# Side-chain requirements of a minibinder against photoactive yellow protein

The site on photoactive yellow protein from Sphaerotilaceae posed a problem of mixed chemistry. Built largely from loops, it placed nonpolar side chains among charged groups and exposed backbone, so a binder had to cover hydrophobic surface without leaving polar groups buried and unpaired.

Target sequence: MTATQLNALAFDQPELLSALDGLDDAALDEVSFGVIGFDAEGVVRRYNSTESRLAGLRPERVLGLQFFGVVSQCMNNYLVAQRFEDCLAQGEPLDAMLDYVLTLRMKPTKVKMRLLSHPAHDMRYICILR

Starting minibinder, 84 residues: MTELEKAVAEAYEAYRKKGGKVVLNLKKLSIEENHELQYVEADFMEKIYSQGEDNFNMFHRRDGGDYNLIVLPKSMVLDDESDN

Computed backbone of the complex, before any changes:
Amino acid sequence: MTATQLNALAFDQPELLSALDGLDDAALDEVSFGVIGFDAEGVVRRYNSTESRLAGLRPERVLGLQFFGVVSQCMNNYLVAQRFEDCLAQGEPLDAMLDYVLTLRMKPTKVKMRLLSHPAHDMRYICILR
Amino acid sequence: MTELEKAVAEAYEAYRKKGGKVVLNLKKLSIEENHELQYVEADFMEKIYSQGEDNFNMFHRRDGGDYNLIVLPKSMVLDDESDN
């Protein structure tokens, strides 16, 4: 796909989890918003170049680390981390959008976040629109 | 001053006195209070940063079923500048 076609993915589109999960890493890097994918154990497995640039972290500093325990401790709370845990424990899908403030590595930055998980998918996603 | 605003100010004051990482234990917060705390933290930091004191971060996280409000130096967070 061209960069223009990949940038047509909308932050608020339906079925975003399936769309992201179907992208290889090169295509994921062309998505216009930040994308972080982590597995059921909380380990970061996907981290697109949009998020890398905006958060100021290179992928090699993030991939393979515990997301809520190491990479983004400011999201280890009942607004974000707990919601993934609750949905996993209940076997329920998660698709939630919320206003959020990023604080850990930068000055406070108001963003929109989208939280995505589904029992049929191994990967969970957090998407960040700045 | 709201209770959350007071807690944030108290945590920062303790950080300034100690000269290092501070953890202030909070009671369980409702989801609404958790959302409010994000903005209280942000507004406080923006105020202090505008005064030229921007070498710290502040956030809250879960700890054993409660919340902790944490203030720490920026040097204690993950970053790329220490690669060399």

All structures and effects on binding were computed predictions, not measurements. Each variant was compared with the reference, the best design up to that point, and a mutation was retained only where stated.

## 1. R to G at position 62

Replacing R with G in the binder's second strand was predicted to be deleterious. R62 had hydrogen-bonded to target N76 and Q82 and formed a salt bridge with E85. The variant could not be placed reliably, plausibly because glycine removed these side-chain interactions and loosened the strand.

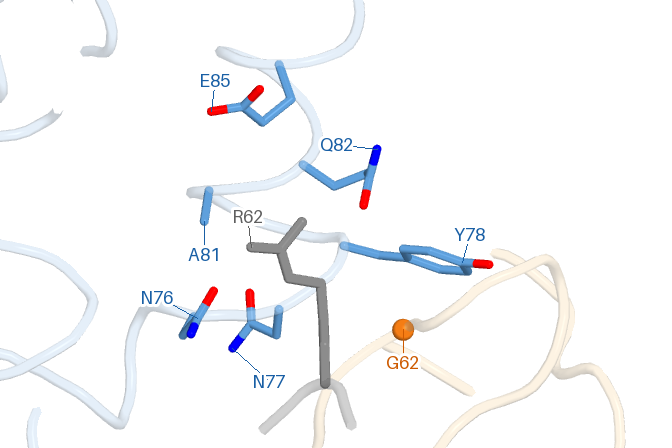
R to G at position 62, with the old side chain gray, the new residue orange and target residues, including N76, Q82 and E85, blue. Throughout, dashed lines are the polar contacts of just the one model drawn; the text goes by what most predictions agree on, which may be fewer bonds.

## 2. A to I at position 42

Isoleucine at this site in the second helix came out behind in the prediction. A42 had rested against target V101 and P108. No dependable binding mode emerged, and the branched side chain may have been too bulky for that close approach.

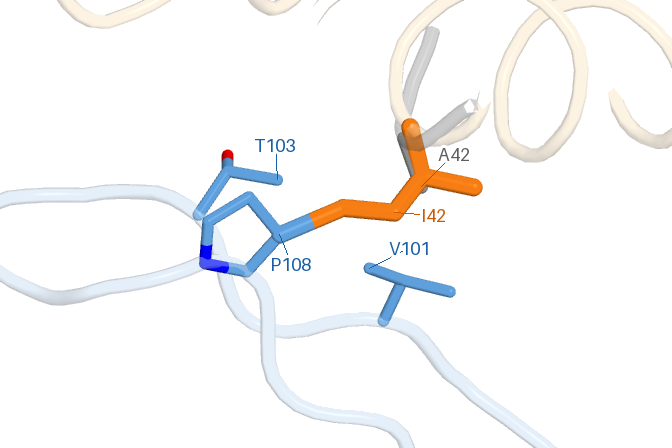
A to I at position 42, with target V101, T103 and P108.

## 3. D to F at position 79

Phenylalanine in the binder's C-terminal loop was expected to reduce affinity. D79 had only grazed target R61 and R105, and the variant's placement was uncertain, so the contacts did not explain the loss.

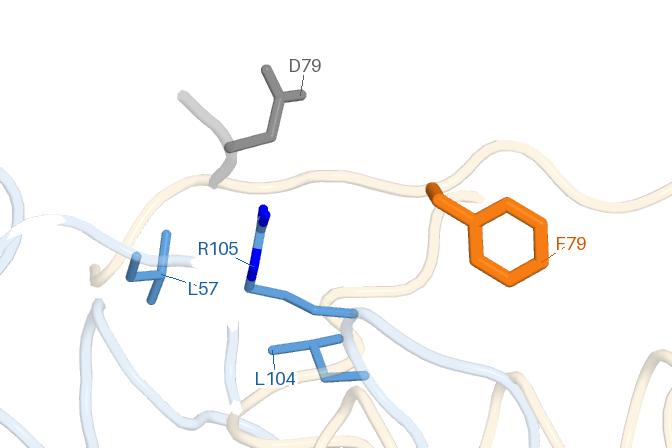
D to F at position 79, overlaid on the reference pose, with target L57, L104 and R105.

## 4. D to S at position 79

Serine at the same position was expected to enhance affinity, and this variant became the reference. The S79 backbone hydrogen-bonded to target R61, and binder L78 gained packing against target L65 and V71, although binder D80 lost its salt bridge to target R61. A small polar residue may have let the loop settle in a way that aspartate and phenylalanine did not.

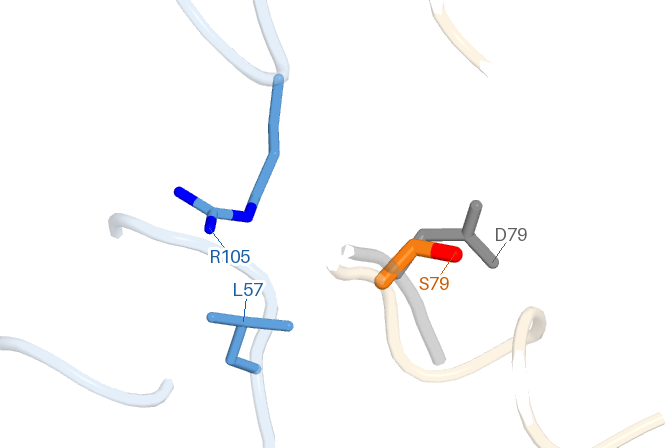
D to S at position 79, with target L57 and R105.

## 5. N to S at position 57

This second-strand mutation was predicted to be beneficial and was carried forward. Like asparagine, serine packed against target L104 and hydrogen-bonded to its backbone, while binder R62 regained packing on target N76. The shorter side chain possibly made the same bond with a better fit for the strand.

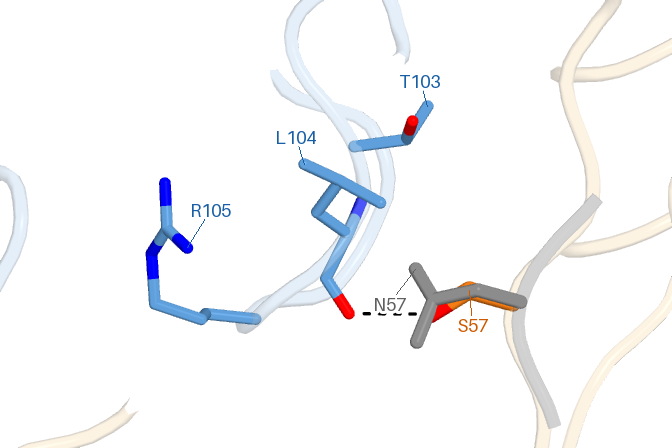
N to S at position 57, with target T103, L104 and R105.

## 6. Y to W at position 67

With tryptophan in the third strand, the design was far less likely to bind, by the model. Y67 had contacted target Y78. W67 also reached target N77, but binder R62 lost its packing on target N76, N77 and Y78, suggesting that the larger ring crowded a more useful neighbor.

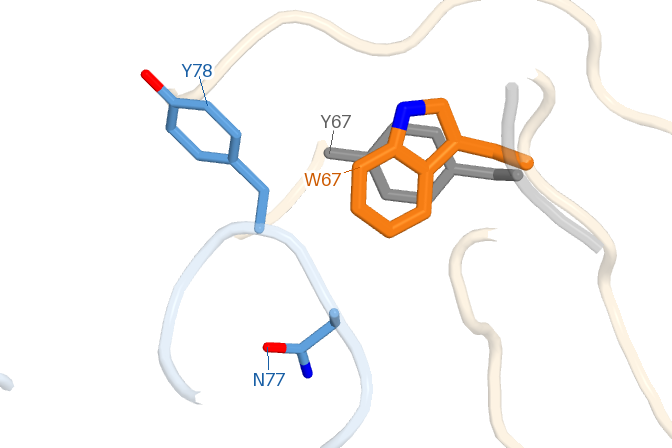
Y to W at position 67, with target N77 and Y78.

## 7. A to W at position 42

Tryptophan here was predicted to be strongly deleterious. Whereas A42 in the reference touched only target P108, W42 also reached V101 and K110. Elsewhere, binder Y67 gained contacts, but the L78 backbone lost its hydrogen bond to target R105. As with isoleucine, bulk probably disturbed the seating of the helix.

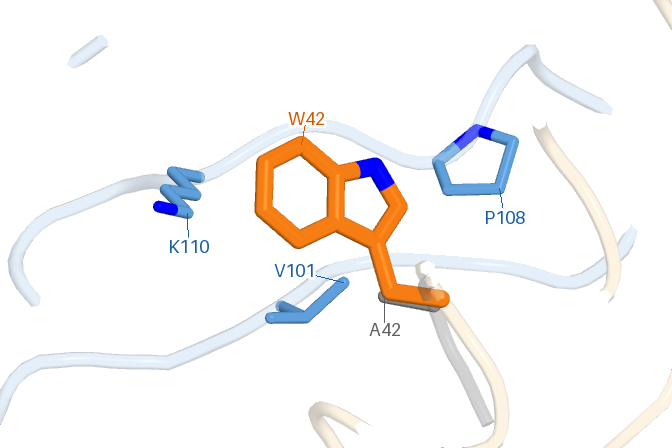
A to W at position 42, with target V101, P108 and K110.

## 8. E to F at position 46

Phenylalanine one helical turn further along came out far behind in the prediction. E46 had lain against target P108, and the variant yielded no trustworthy complex. Aromatic rings often pack well on proline, so that single contact did not account for the loss.

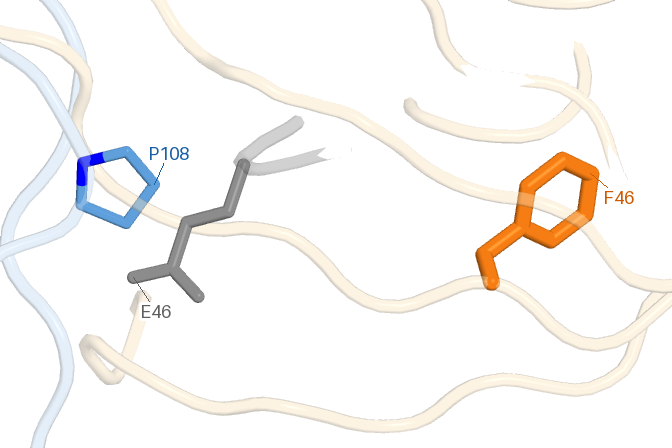
E to F at position 46, overlaid on the reference pose, with target P108.

## 9. R to Q at position 61

Glutamine in the second strand was expected to enhance affinity and was retained. Binder R61 had hydrogen-bonded to target Q73; Q61 bonded to that residue's backbone and kept the packing on target N76. The backbone of binder D66 gained a hydrogen bond to target Y78, while binder Y67 lost its packing there. A shorter, neutral amide may have suited this uncharged polar patch better.

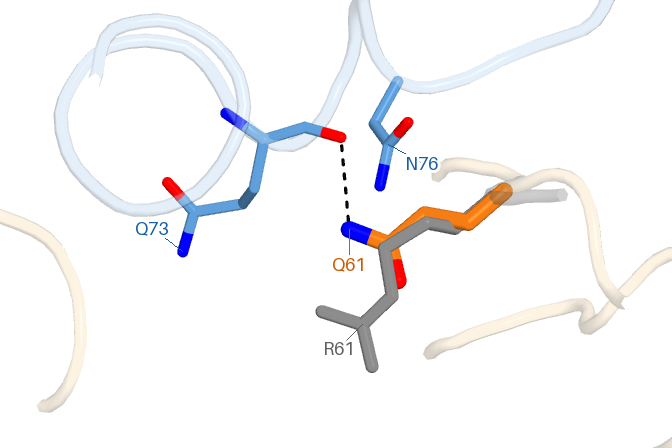
R to Q at binder position 61, with target Q73 and N76.

## 10. V to D at position 77

Aspartate at this loop position was expected to reduce affinity sharply. V77 had packed against target L104 and R105, but D77 kept only R105, and binder S57 lost its hydrogen bond to the L104 backbone. Despite the nearby positive charge, the position appeared to need a nonpolar group.

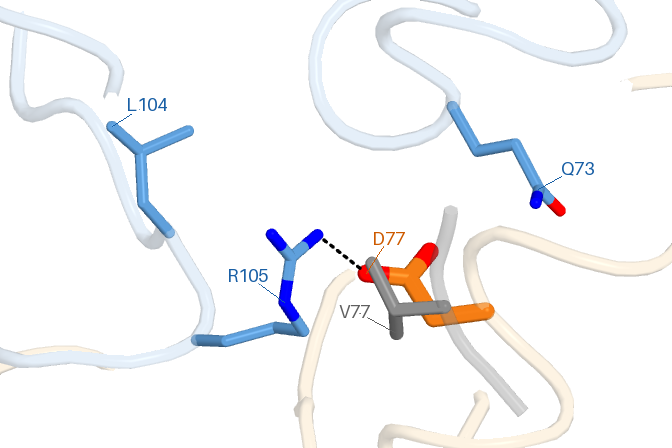
V to D at position 77, with target Q73, L104 and R105.

## 11. E to I at position 46

Isoleucine in place of glutamate was predicted to be highly deleterious. The model found no convincing arrangement to compare with the contact between E46 and target P108. Two hydrophobic replacements had now fared poorly, hinting that polarity or charge mattered here.

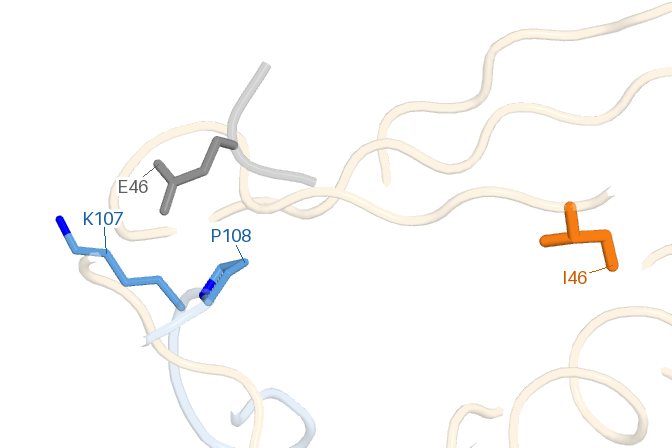
E to I at position 46, overlaid on the reference pose, with target K107 and P108.

## 12. H to K at position 35

This second-helix mutation was predicted to be neutral, leaving the reference unchanged. H35 had lightly brushed target L79 and D99, whereas K35 packed against L79. The position was probably too peripheral for that contact to matter.

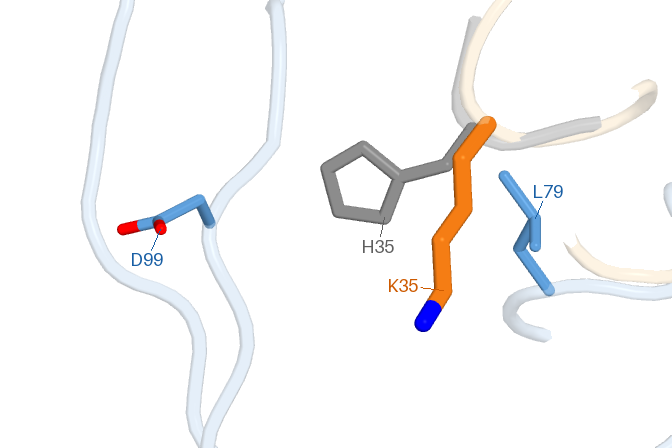
H to K at position 35, with target L79 and D99.

## 13. Y to T at position 67

Threonine came out ahead in the prediction and entered the reference. Both Y67 and T67 made only marginal contact with target Y78, but binder I31 now packed against it. A small residue with good strand propensity may have left room for neighboring contacts, consistent with the opposite result for tryptophan.

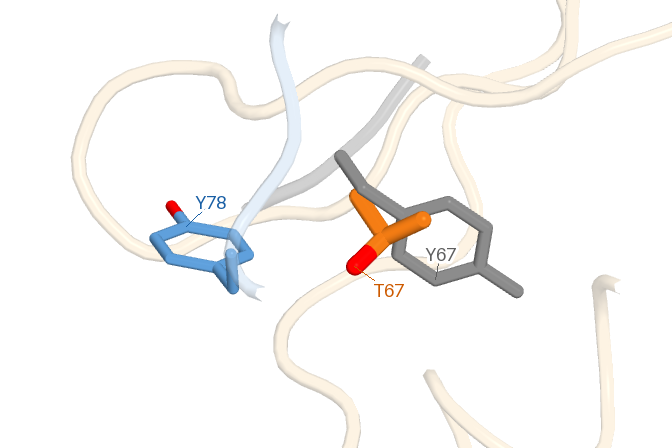
Y to T at position 67, with target Y78.

## 14. D to Q at position 80

By the model, glutamine in the C-terminal loop made the design much less likely to bind. D80 had packed against target L57 and R58, holding the latter through hydrogen bonds and a salt bridge. The variant had no well-defined position on the target, plausibly because it lacked the negative charge.

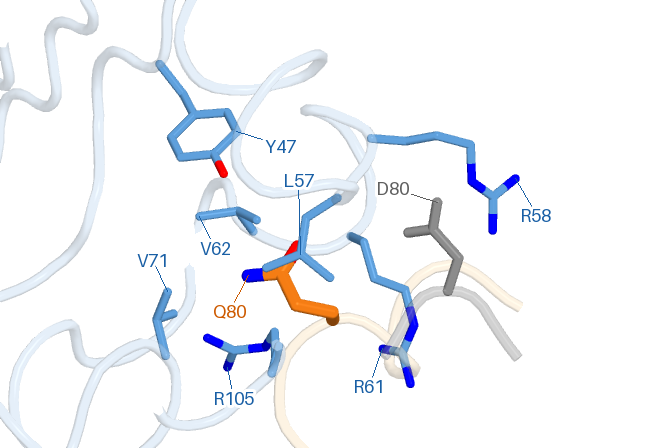
D to Q at position 80, overlaid on the reference pose, with target residues including L57, R58 and R61.

## 15. D to E at position 80

Glutamate came out level in the prediction and was not adopted. E80 preserved the packing on target L57 and R58 and the salt bridge with R58. Because glutamate and glutamine are similar in size, their contrast pointed to charge as the requirement.

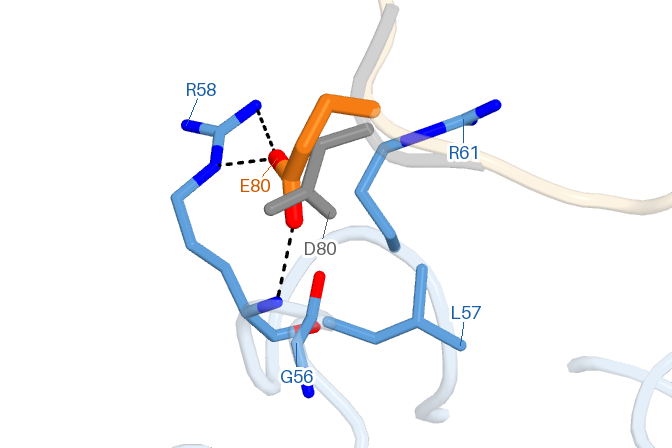
D to E at position 80, with target G56, L57, R58 and R61.

## 16. R to K at position 62

Lysine was expected to leave affinity about the same, and arginine stayed. K62 lost the hydrogen bonds to the target N76 and Q82 side chains but kept the backbone pairing with N76, the packing and the E85 salt bridge. A long cationic side chain, which glycine lacked, appeared sufficient.

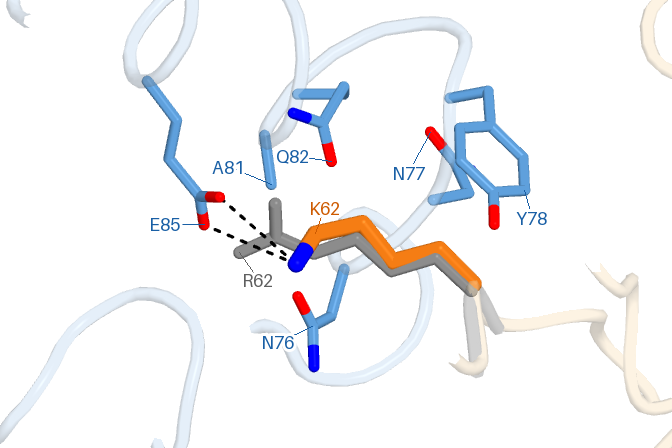
R to K at position 62, with target residues including N76, Q82 and E85.

## 17. V to L at position 77

Leucine was predicted to be neutral and was not retained. Like valine, it packed against target L104 and R105, supporting the inference that nonpolar character mattered more than exact shape.

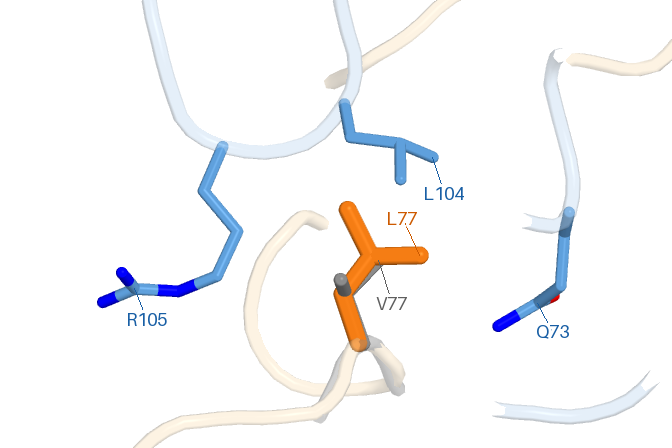
V to L at position 77, with target Q73, L104 and R105.

## Final design and target preferences

The best design combined D to S at position 79, N to S at position 57, R to Q at position 61 and Y to T at position 67. It came out far ahead of the start in the prediction, with a confidently modelled interface.

Final sequence: MTELEKAVAEAYEAYRKKGGKVVLNLKKLSIEENHELQYVEADFMEKIYSQGEDNFSMFHQRDGGDTNLIVLPKSMVLSDESDN

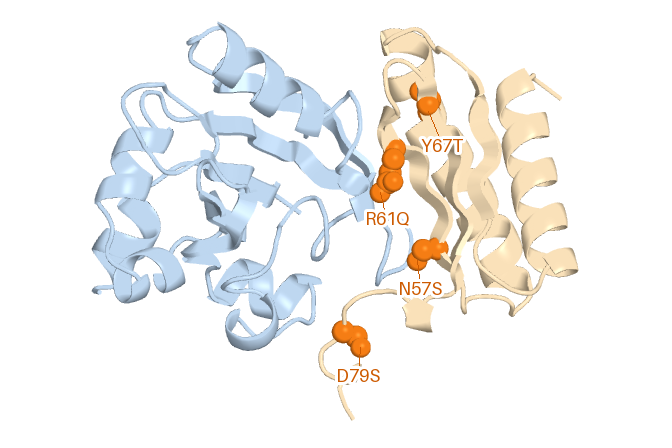
The final complex, with the target pale blue, the binder pale orange and side chains that differ from the start as orange spheres.

The predictions favored two charged anchors on the binder: a long cation at position 62 facing target E85, and a carboxylate at position 80 facing target R58. They also favored alanine at 42 and glutamate at 46 against target P108, and valine or leucine at 77 against target L104. Binder M45, Y49, F59 and L78 supplied further packing but were not varied.

Around these contacts, compact neutral polar residues were preferred: serine at 57 and 79, glutamine at 61 and threonine at 67. The predictions argued against glycine at 62, added bulk at 42, 67 or 79, hydrophobic replacements at 46, an acid at 77 and loss of the charge at 80.